Client: The target is a WGR domain-containing protein from a Poribacteria bacterium, possibly just one domain of it: MYTYEEIEFRIPVREGFYNYRQKVSPAYLVIDIDIPWASIVVHRKPGKPDDRWYVSEFSTGGSINIPKSTSRDEAVQHAVAKIRQLGREGYQKGLL

The starting antibody Fv, numbered sequentially along its heavy (HC) and light (LC) chains, is: VH: EVQLVQSGAEVKKPGASVKVSCKASGYRFTRRFIYWVRQAPGQGLEWIGEIIVRNGNTNFNEKFKSRATLTVDTSTSTAYLELSSLRSEDTAVYYCARGPGMGYWGQGTLVTVSS VL: DIQMTQSPSSLSASVGDRVTITCKASQNIENDLAWFQQKPGKAPKGLIRSASTLQSGVPSRFSGSGSGTDFTLTISSLQPEDFATYYCQQSDNDPWTFGQGTKVEIK

Folding the sequences together gives this model.
């Protein structure tokens, strides 16, 4: 359903009391989500993969909370629904 | 066509700084990371670090963190590596590269550090 | 730091031969491994990412396999232009590290 572009990506991670940015792979920029003010990346969790897909905001790496999703399309559908619920102002406020 | 074009060779004295440029074309500059790698004469490859072009955040090999600065100028699609407090062991060819998997490389910039 | 060890350090082969180069990581790096080709006086060229994904424009005679700690680059039918040094590189953990290289010489 969605178009994907493979990218390199890092997300913020807390390990104990340390904060750093950890590579996640594979990661895909999602093209044409039909929300011009939002940009998202669908990816695996850091470290050893599970069977889940996760979604993060492209510029910050901030997570978008979604139900457990076992395909990229499913994860993106949940994320798009959440972003539409928040609206532009709610989405941008959550990034801060 | 993706291209990474680097600035020309430099000769420096110990203690000086050098700034290498890497001009990108053929893709959306802010969608990718830029990596920096060096290769001393006759030696293998050494990762210096990366810059996340969209937000300017960097990740370094700890070996270089105190002396290296990575920046970007999105208006010119150019990335920069600045390395300070140069020593003779910093003599190397410096490369910029773009992901994914460092698939695309600049032509390299020779930096020679000698008295 | 994750150590990357290539085998062999050099080899000679004839045009048309199947060539295999191995790379061993000092710890599990999953599939976060890339392969590069470097000819004398030139920049490296990306061949493979994510252990087995061929980079754009790379001939199909190149392939990569493996996961975890043991990885292989295969050239199915060696060509004269494949004379080069080959490097593996892990991107699982900072700092990213390269193997010491494998020099391939054409007989």
């Amino acid at each position: 359903m969605y178009t994907y572009e493979e990218i390199e990506f890092r997300i913020p991670v807390r390990e104990g009391f340390y904060n750093y940015r950890q590579k996640v792979s594979p990661a895909y920029l999602v093209i044409d989500i039909d929300i011009p003010w939002a940009s998202i990346v669908v990816h695996r969790k850091p470290g050893k993969p599970d069977d889940r897909w996760y979604v993060s905001e492209f510029s910050t790496g901030g997570s978008i909370n979604i139900p457990k999703s076992t395909s990229r399309d499913e994860a993106v559908q949940h994320a798009v629904a959440k972003i539409r619920q928040l609206g532009r102002e709610g989405y941008q406020k959550g990034l801060l | 066509e993706v291209q990474l074009v680097q600035s020309g060779a430099e000769v420096k004295k110990p203690g000086a700084s050098v700034k290498v440029s890497c001009k990108a074309s053929g893709y959306r500059f802010t969608r990718r990371f830029i990596y920096w790698v060096r290769q001393a004469p006759g030696q293998g490859l050494e990762w210096i670090g990366e810059i996340i072009v969209r937000n300017g955040n960097t990740n370094f090999n700890e070996k270089f963190k105190s002396r290296a600065t990575l920046t970007v100028d999105t208006s010119t699609s150019t990335a920069y590596l600045e390395l300070s407090s140069l020593r003779s062991e910093d003599t190397a060819v410096y490369y910029c590269a773009r992901g994914p998997g460092m698939g695309y490389w600049g032509q390299g910039t020779l930096v020679t550090v000698s008295s | 730091d994750i150590q990357m060890t290539q085998s062999p350090s050099s080899l000679s082969a004839s045009v048309g031969d199947r060539v295999t180069i191995t790379c061993k990581a000092s710890q599990n790096i999953e599939n976060d491994l890339a392969w590069f080709q470097q000819k004398p006086g030139k920049a490296p060229k990306g061949l493979i990412r994510s252990a087995s994904t061929l980079q754009s424009g790379v001939p199909s005679r190149f392939s990569g396999s493996g996961s975890g700690t043991d990885f292989t680059l295969t050239i199915s039918s060696l060509q004269p232009e494949d004379f080069a040094t080959y490097y593996c590189q892990q991107s699982d953990n900072d700092p990213w590290t390269f193997g010491q290289g494998t020099k391939v010489e054409i007989k």

Consultant: Every structure and binding outcome here is a computed prediction, not a measurement.

Client: Is HC F33→Q + HC P100→N predicted to bind better, worse or the same as the starting design?

Consultant: Far worse. HC F33 in CDR-H1 lies against target E8, F9 and R10, while HC P100 in CDR-H3 grazes E6 and E8. The variant has no reliable placement. Losing either the aromatic surface or proline's rigidity could be responsible.

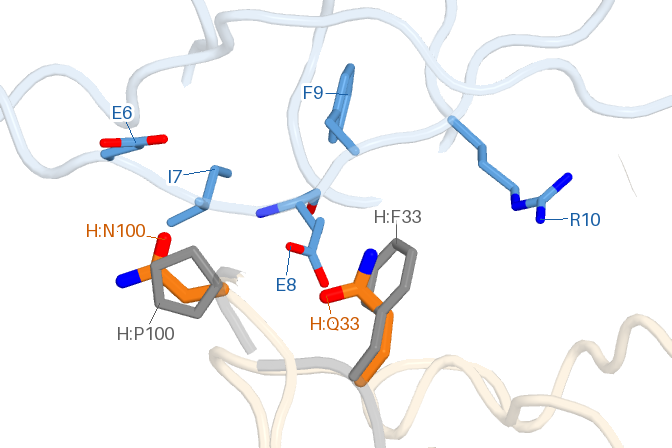
HC F33→Q + HC P100→N overlaid on the earlier pose by target E6 to R10, with old side chains gray, new ones orange and target residues blue. Throughout, dashed lines are the polar contacts of just the one model drawn; the description keeps to bonds found in a majority of the models.

Client: Would HC E50→R + HC G101→R be a predicted gain or loss?

Consultant: A large loss. HC E50 in CDR-H2 forms a salt bridge with target R10, and the HC G101 backbone hydrogen-bonds to E8. The variant's pose is uncertain, plausibly because one arginine repels R10 or the other crowds E8.

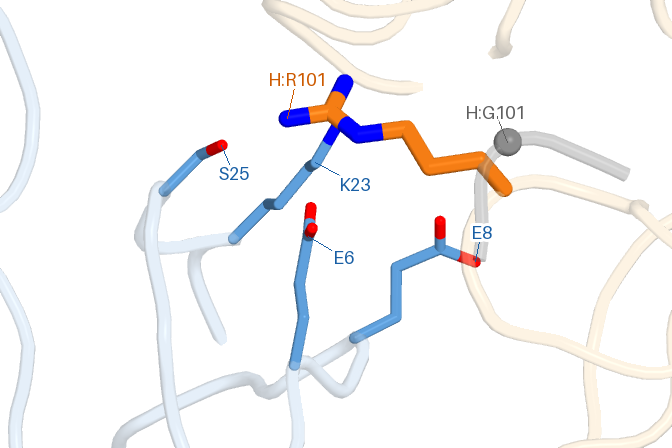
HC G101→R overlaid on the earlier pose, with target E6, E8, K23 and S25.

Client: What would you expect HC N59→T + LC R49→K to do to binding strength?

Consultant: Probably weaken it greatly. HC N59 rests against target R10, and framework residue LC R49 forms a salt bridge with E6. Both mutations look mild, yet no dependable pose emerges. Shape may matter at either site.

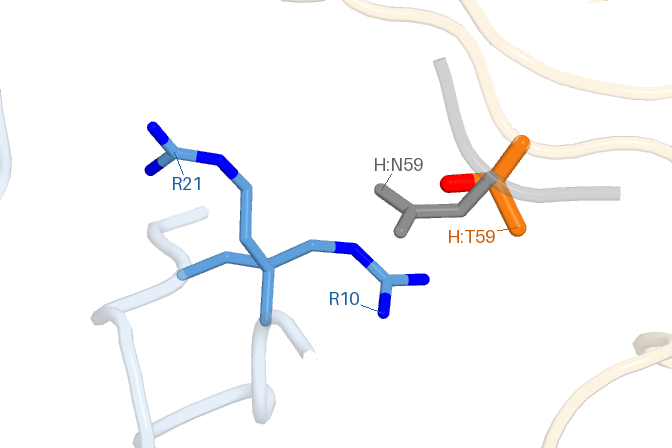
HC N59→T with target R10 and R21.

Client: Does HC R32→Y + HC F33→Y come out better, worse or the same?

Consultant: Better in the prediction, making it the running best. HC R32 had a salt bridge with target E5 and a hydrogen bond to the E6 backbone. Tyrosine instead hydrogen-bonds to E5 and lies against E5 and I7. HC Y33 keeps the ring contacts and bonds to the target R10 backbone, while HC R54 gains a hydrogen bond to S59. This round cannot separate the two tyrosines.

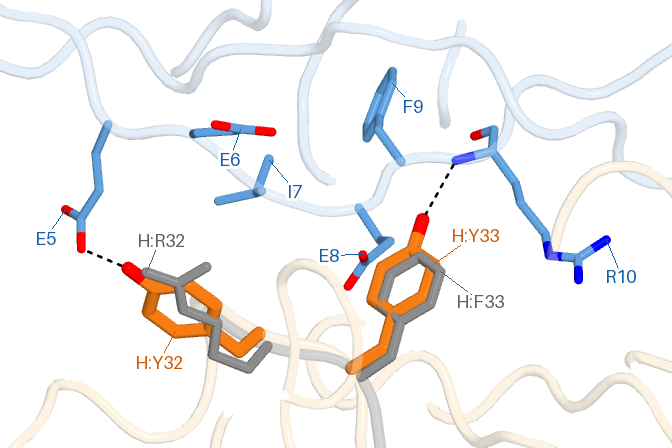
HC R32→Y + HC F33→Y with target E5 to R10.

Client: Would HC N57→R be a gain or a loss?

Consultant: Neither, as modelled, so it is dropped. Both side chains at this CDR-H2 position touch target R21. Arginine brings like charges together, but apparently at little cost.

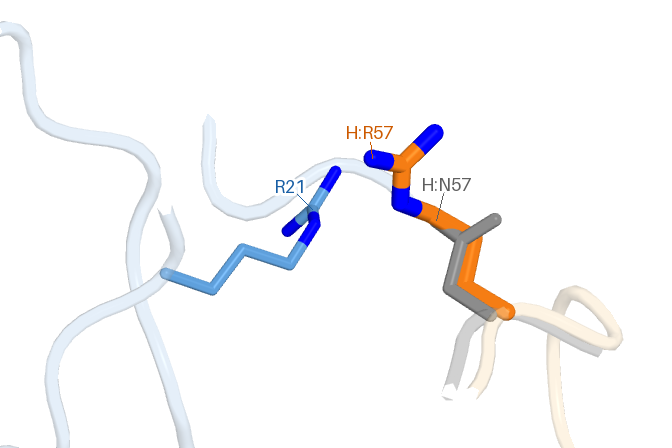
HC N57→R with target R21.

Client: What do you expect from HC R54→V?

Consultant: Probably stronger binding, and it joins the running best. Valine keeps this CDR-H2 contact with target F58 and S59, though the hydrogen bond to S59 goes, as does HC Y33's packing against R10. A compact nonpolar group may suit the phenyl ring better than a long, charged one.

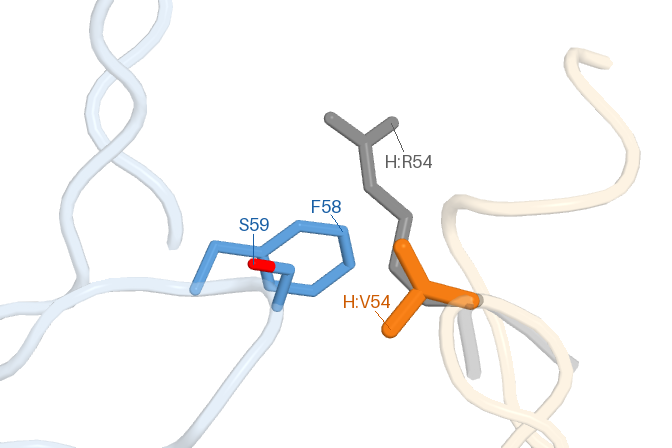
HC R54→V with target F58 and S59.

Client: Is HC P100→F better, worse or the same as the running best?

Consultant: Far worse, by prediction. Proline touches target E6, whereas phenylalanine reaches E6, I7 and E8 and makes a backbone hydrogen bond to E8. HC Y33 regains target R10 as HC Y32 loses I7. These contacts don't explain the drop; perhaps CDR-H3 needs proline's constraint.

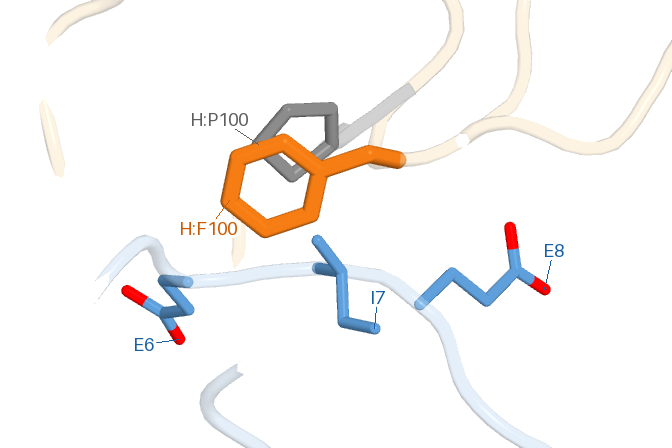
HC P100→F with target E6, I7 and E8.

Client: Would HC R31→Y + LC E30→D be a gain or a loss?

Consultant: A predicted loss. In CDR-H1, tyrosine keeps the contact with target L29 and adds I31, but gives up arginine's salt bridge to E5. In CDR-L1, glutamate only brushes target G47 and P49, and the shorter aspartate makes no lasting contact. The lost bridge is the likelier cause, though it isn't isolated.

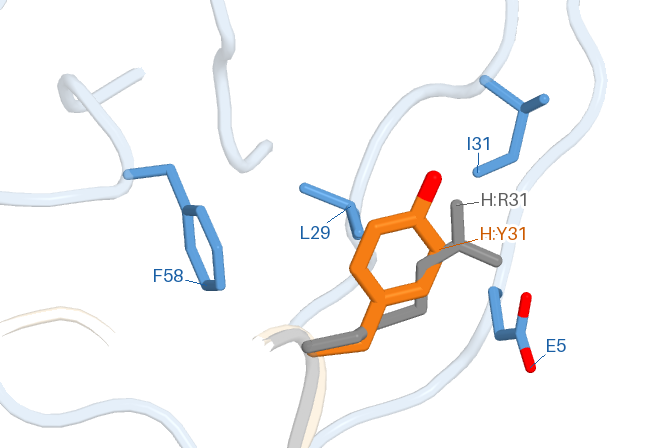
HC R31→Y with target E5, L29, I31 and F58.

Client: What should HC Y33→F do to binding?

Consultant: Probably nothing, so tyrosine stays. Phenylalanine loses the bond to the target R10 backbone but covers E8, F9 and R10, and HC P100 picks up I7. The hydroxyl seems dispensable, suggesting that HC Y32 supplied more of the earlier gain.

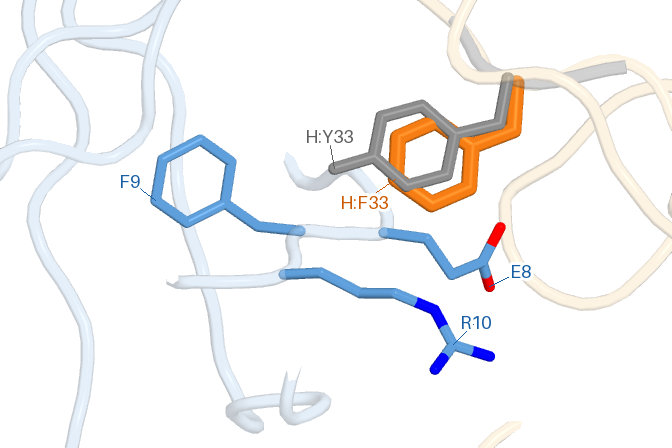
HC Y33→F with target E8, F9 and R10.

Client: Is HC N57→E + LC D32→Q better, worse or the same?

Consultant: Better, as computed, and both enter the running best. HC E57 adds a salt bridge to its contact with target R21. In CDR-L1, glutamine trades aspartate's salt bridge with target K23 for hydrogen bonds to K23 and S25, perhaps helped by its longer reach. HC I52 also meets target R21, and HC Y33 regains R10. Either mutation could be responsible.

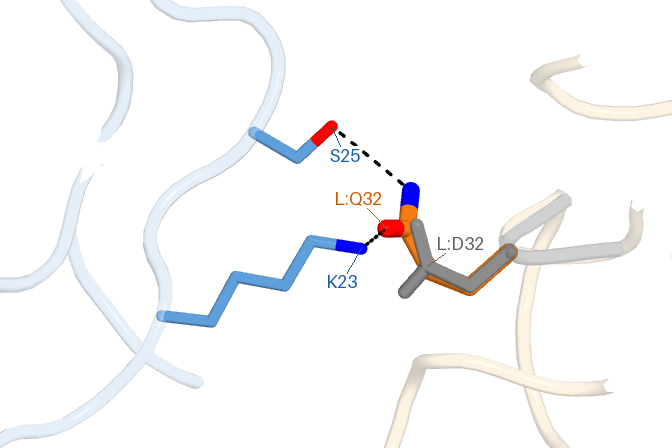
LC D32→Q with target K23 and S25.

Client: Would HC Y32→Q + HC V54→M be a gain or a loss?

Consultant: A modelled loss. HC Q32 still bonds to target E5 and touches I7, and adds a bond to the E6 backbone, but tyrosine's packing against E5 is gone. Methionine touches target F58 and S59 as valine did. Both side chains are more flexible, so either may fit less snugly.

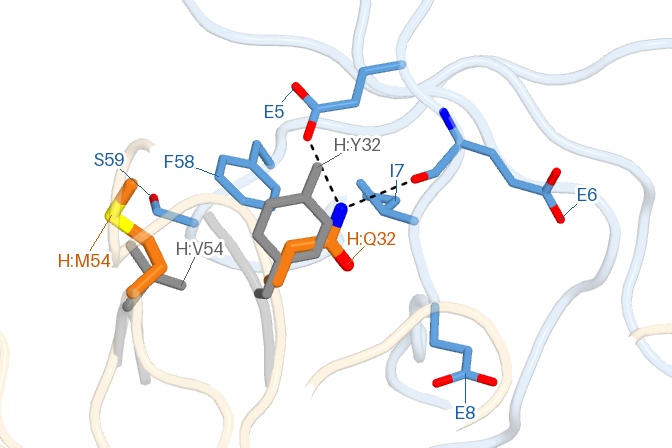
HC Y32→Q + HC V54→M with target E5 to E8, F58 and S59.

Client: What effect would you expect from HC N55→L?

Consultant: Probably none, so asparagine stays. Its hydrogen bond from CDR-H2 to the target S59 backbone gives way to leucine packing against S59, and HC I52 loses R21. The packing may make up for the bond.

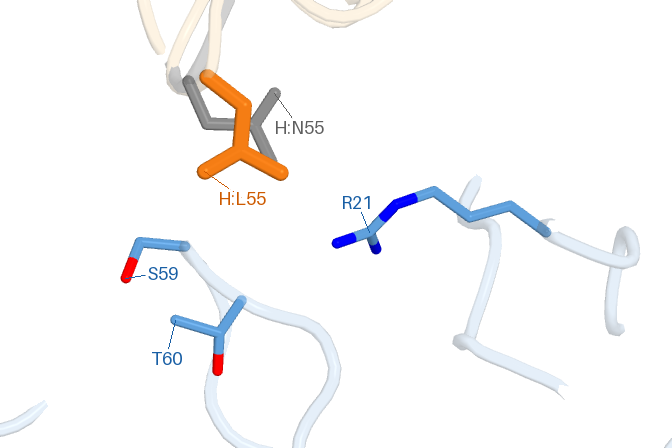
HC N55→L with target R21, S59 and T60.

Client: Is HC N55→W better, worse or the same?

Consultant: Worse, in the prediction. Tryptophan loses the bond to target S59 and rests on T60 instead. HC I52 again loses target R21, but leucine tolerated that, so the ring may simply be too large to settle against S59.

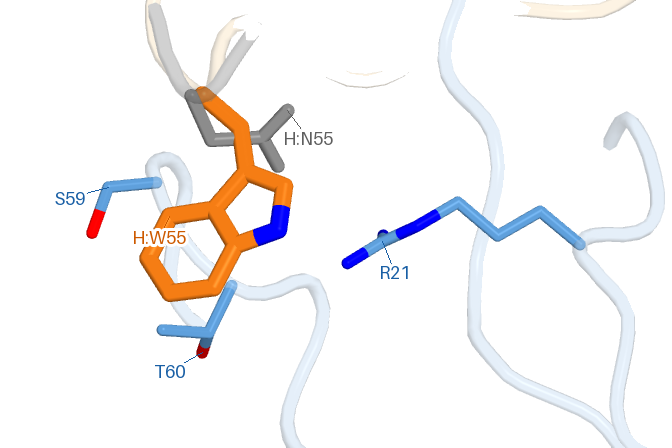
HC N55→W with target R21, S59 and T60.

Client: Would HC E57→Q be a gain or a loss?

Consultant: Neither is predicted, and glutamate stays. Glutamine still lies against target R21, with a hydrogen bond replacing the salt bridge, while HC I52 loses that contact. Charge again seems unimportant here, hinting that LC Q32 mattered more in the paired gain.

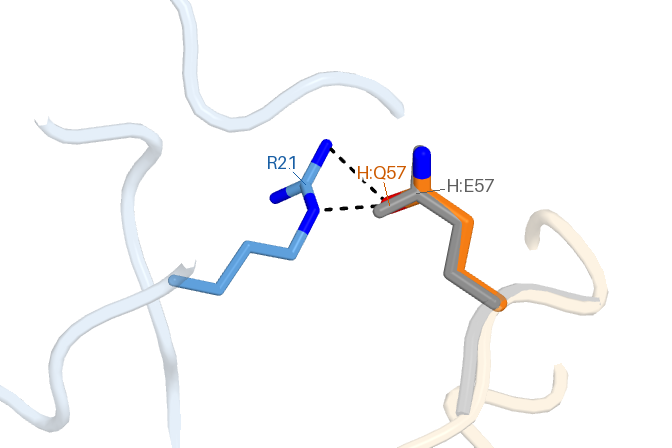
HC E57→Q with target R21.

Client: What would you expect of HC Y33→N + LC Q32→F?

Consultant: Probably much weaker binding. The variant has no trustworthy pose. It removes both the ring covering target E8, F9 and R10 and the amide bonding to K23 and S25, and either loss could be decisive.

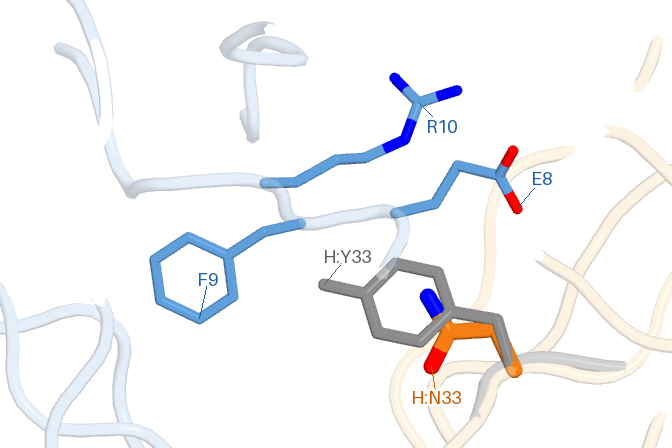
HC Y33→N overlaid on the earlier pose, with target E8, F9 and R10.

Client: Is HC Y33→F + HC V54→R better, worse or the same?

Consultant: Worse, as modelled. Phenylalanine keeps the ring contacts but loses the bond to the target R10 backbone. Arginine touches target F58 and S59 as valine did, and HC I52 loses R21. Since HC Y33→F alone was neutral and valine outperformed arginine earlier, HC R54 is the likely cause.

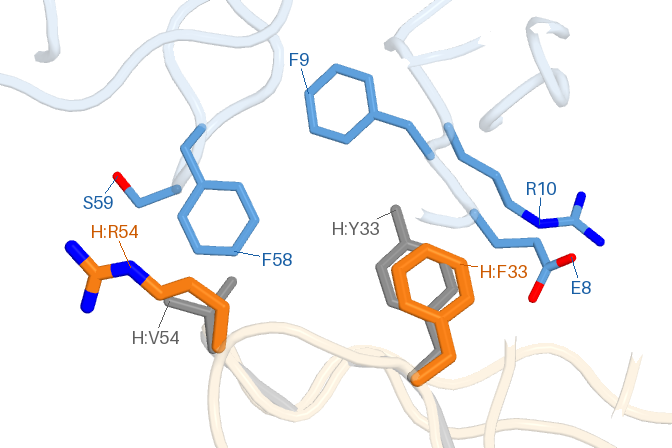
HC Y33→F + HC V54→R with target E8, F9, R10, F58 and S59.

Client: Which design is best overall?

Consultant: The one carrying HC R32→Y + HC F33→Y + HC R54→V + HC N57→E + LC D32→Q. It is predicted to bind far better than the start, with a confidently modelled interface: VH: EVQLVQSGAEVKKPGASVKVSCKASGYRFTRYYIYWVRQAPGQGLEWIGEIIVVNGETNFNEKFKSRATLTVDTSTSTAYLELSSLRSEDTAVYYCARGPGMGYWGQGTLVTVSS VL: DIQMTQSPSSLSASVGDRVTITCKASQNIENQLAWFQQKPGKAPKGLIRSASTLQSGVPSRFSGSGSGTDFTLTISSLQPEDFATYYCQQSDNDPWTFGQGTKVEIK

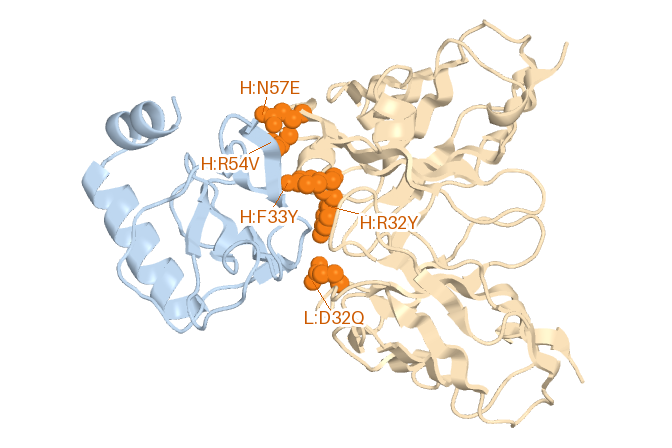
The whole final complex, with the target pale blue, the binder pale orange and side chains changed from the start as orange spheres.

Client: What does this target want from a binder?

Consultant: The predictions favor close coverage of target E5 to R10, with tyrosine at HC 32, tyrosine or phenylalanine at HC 33, and proline at HC 100. Around these, HC R31 pairs with target E5, LC R49 with E6, and HC E50 and LC D94 with R10. HC Y35 and the HC G101 backbone bond to target E8, and HC N59 rests on R10. These supporting residues were changed only in pairs or not at all, so their individual worth is uncertain.

Target F58 and S59 appear to prefer compact valine at HC 54, with asparagine or leucine at HC 55. Target K23 and S25 seem well served by glutamine at LC 32, while HC 57 tolerates varied charge beside R21.

The predictions argue against phenylalanine at HC 100, tryptophan at HC 55 and arginine at HC 54. Less certainly, they discourage losing the ring at HC 33 or placing arginine at HC 50 or 101.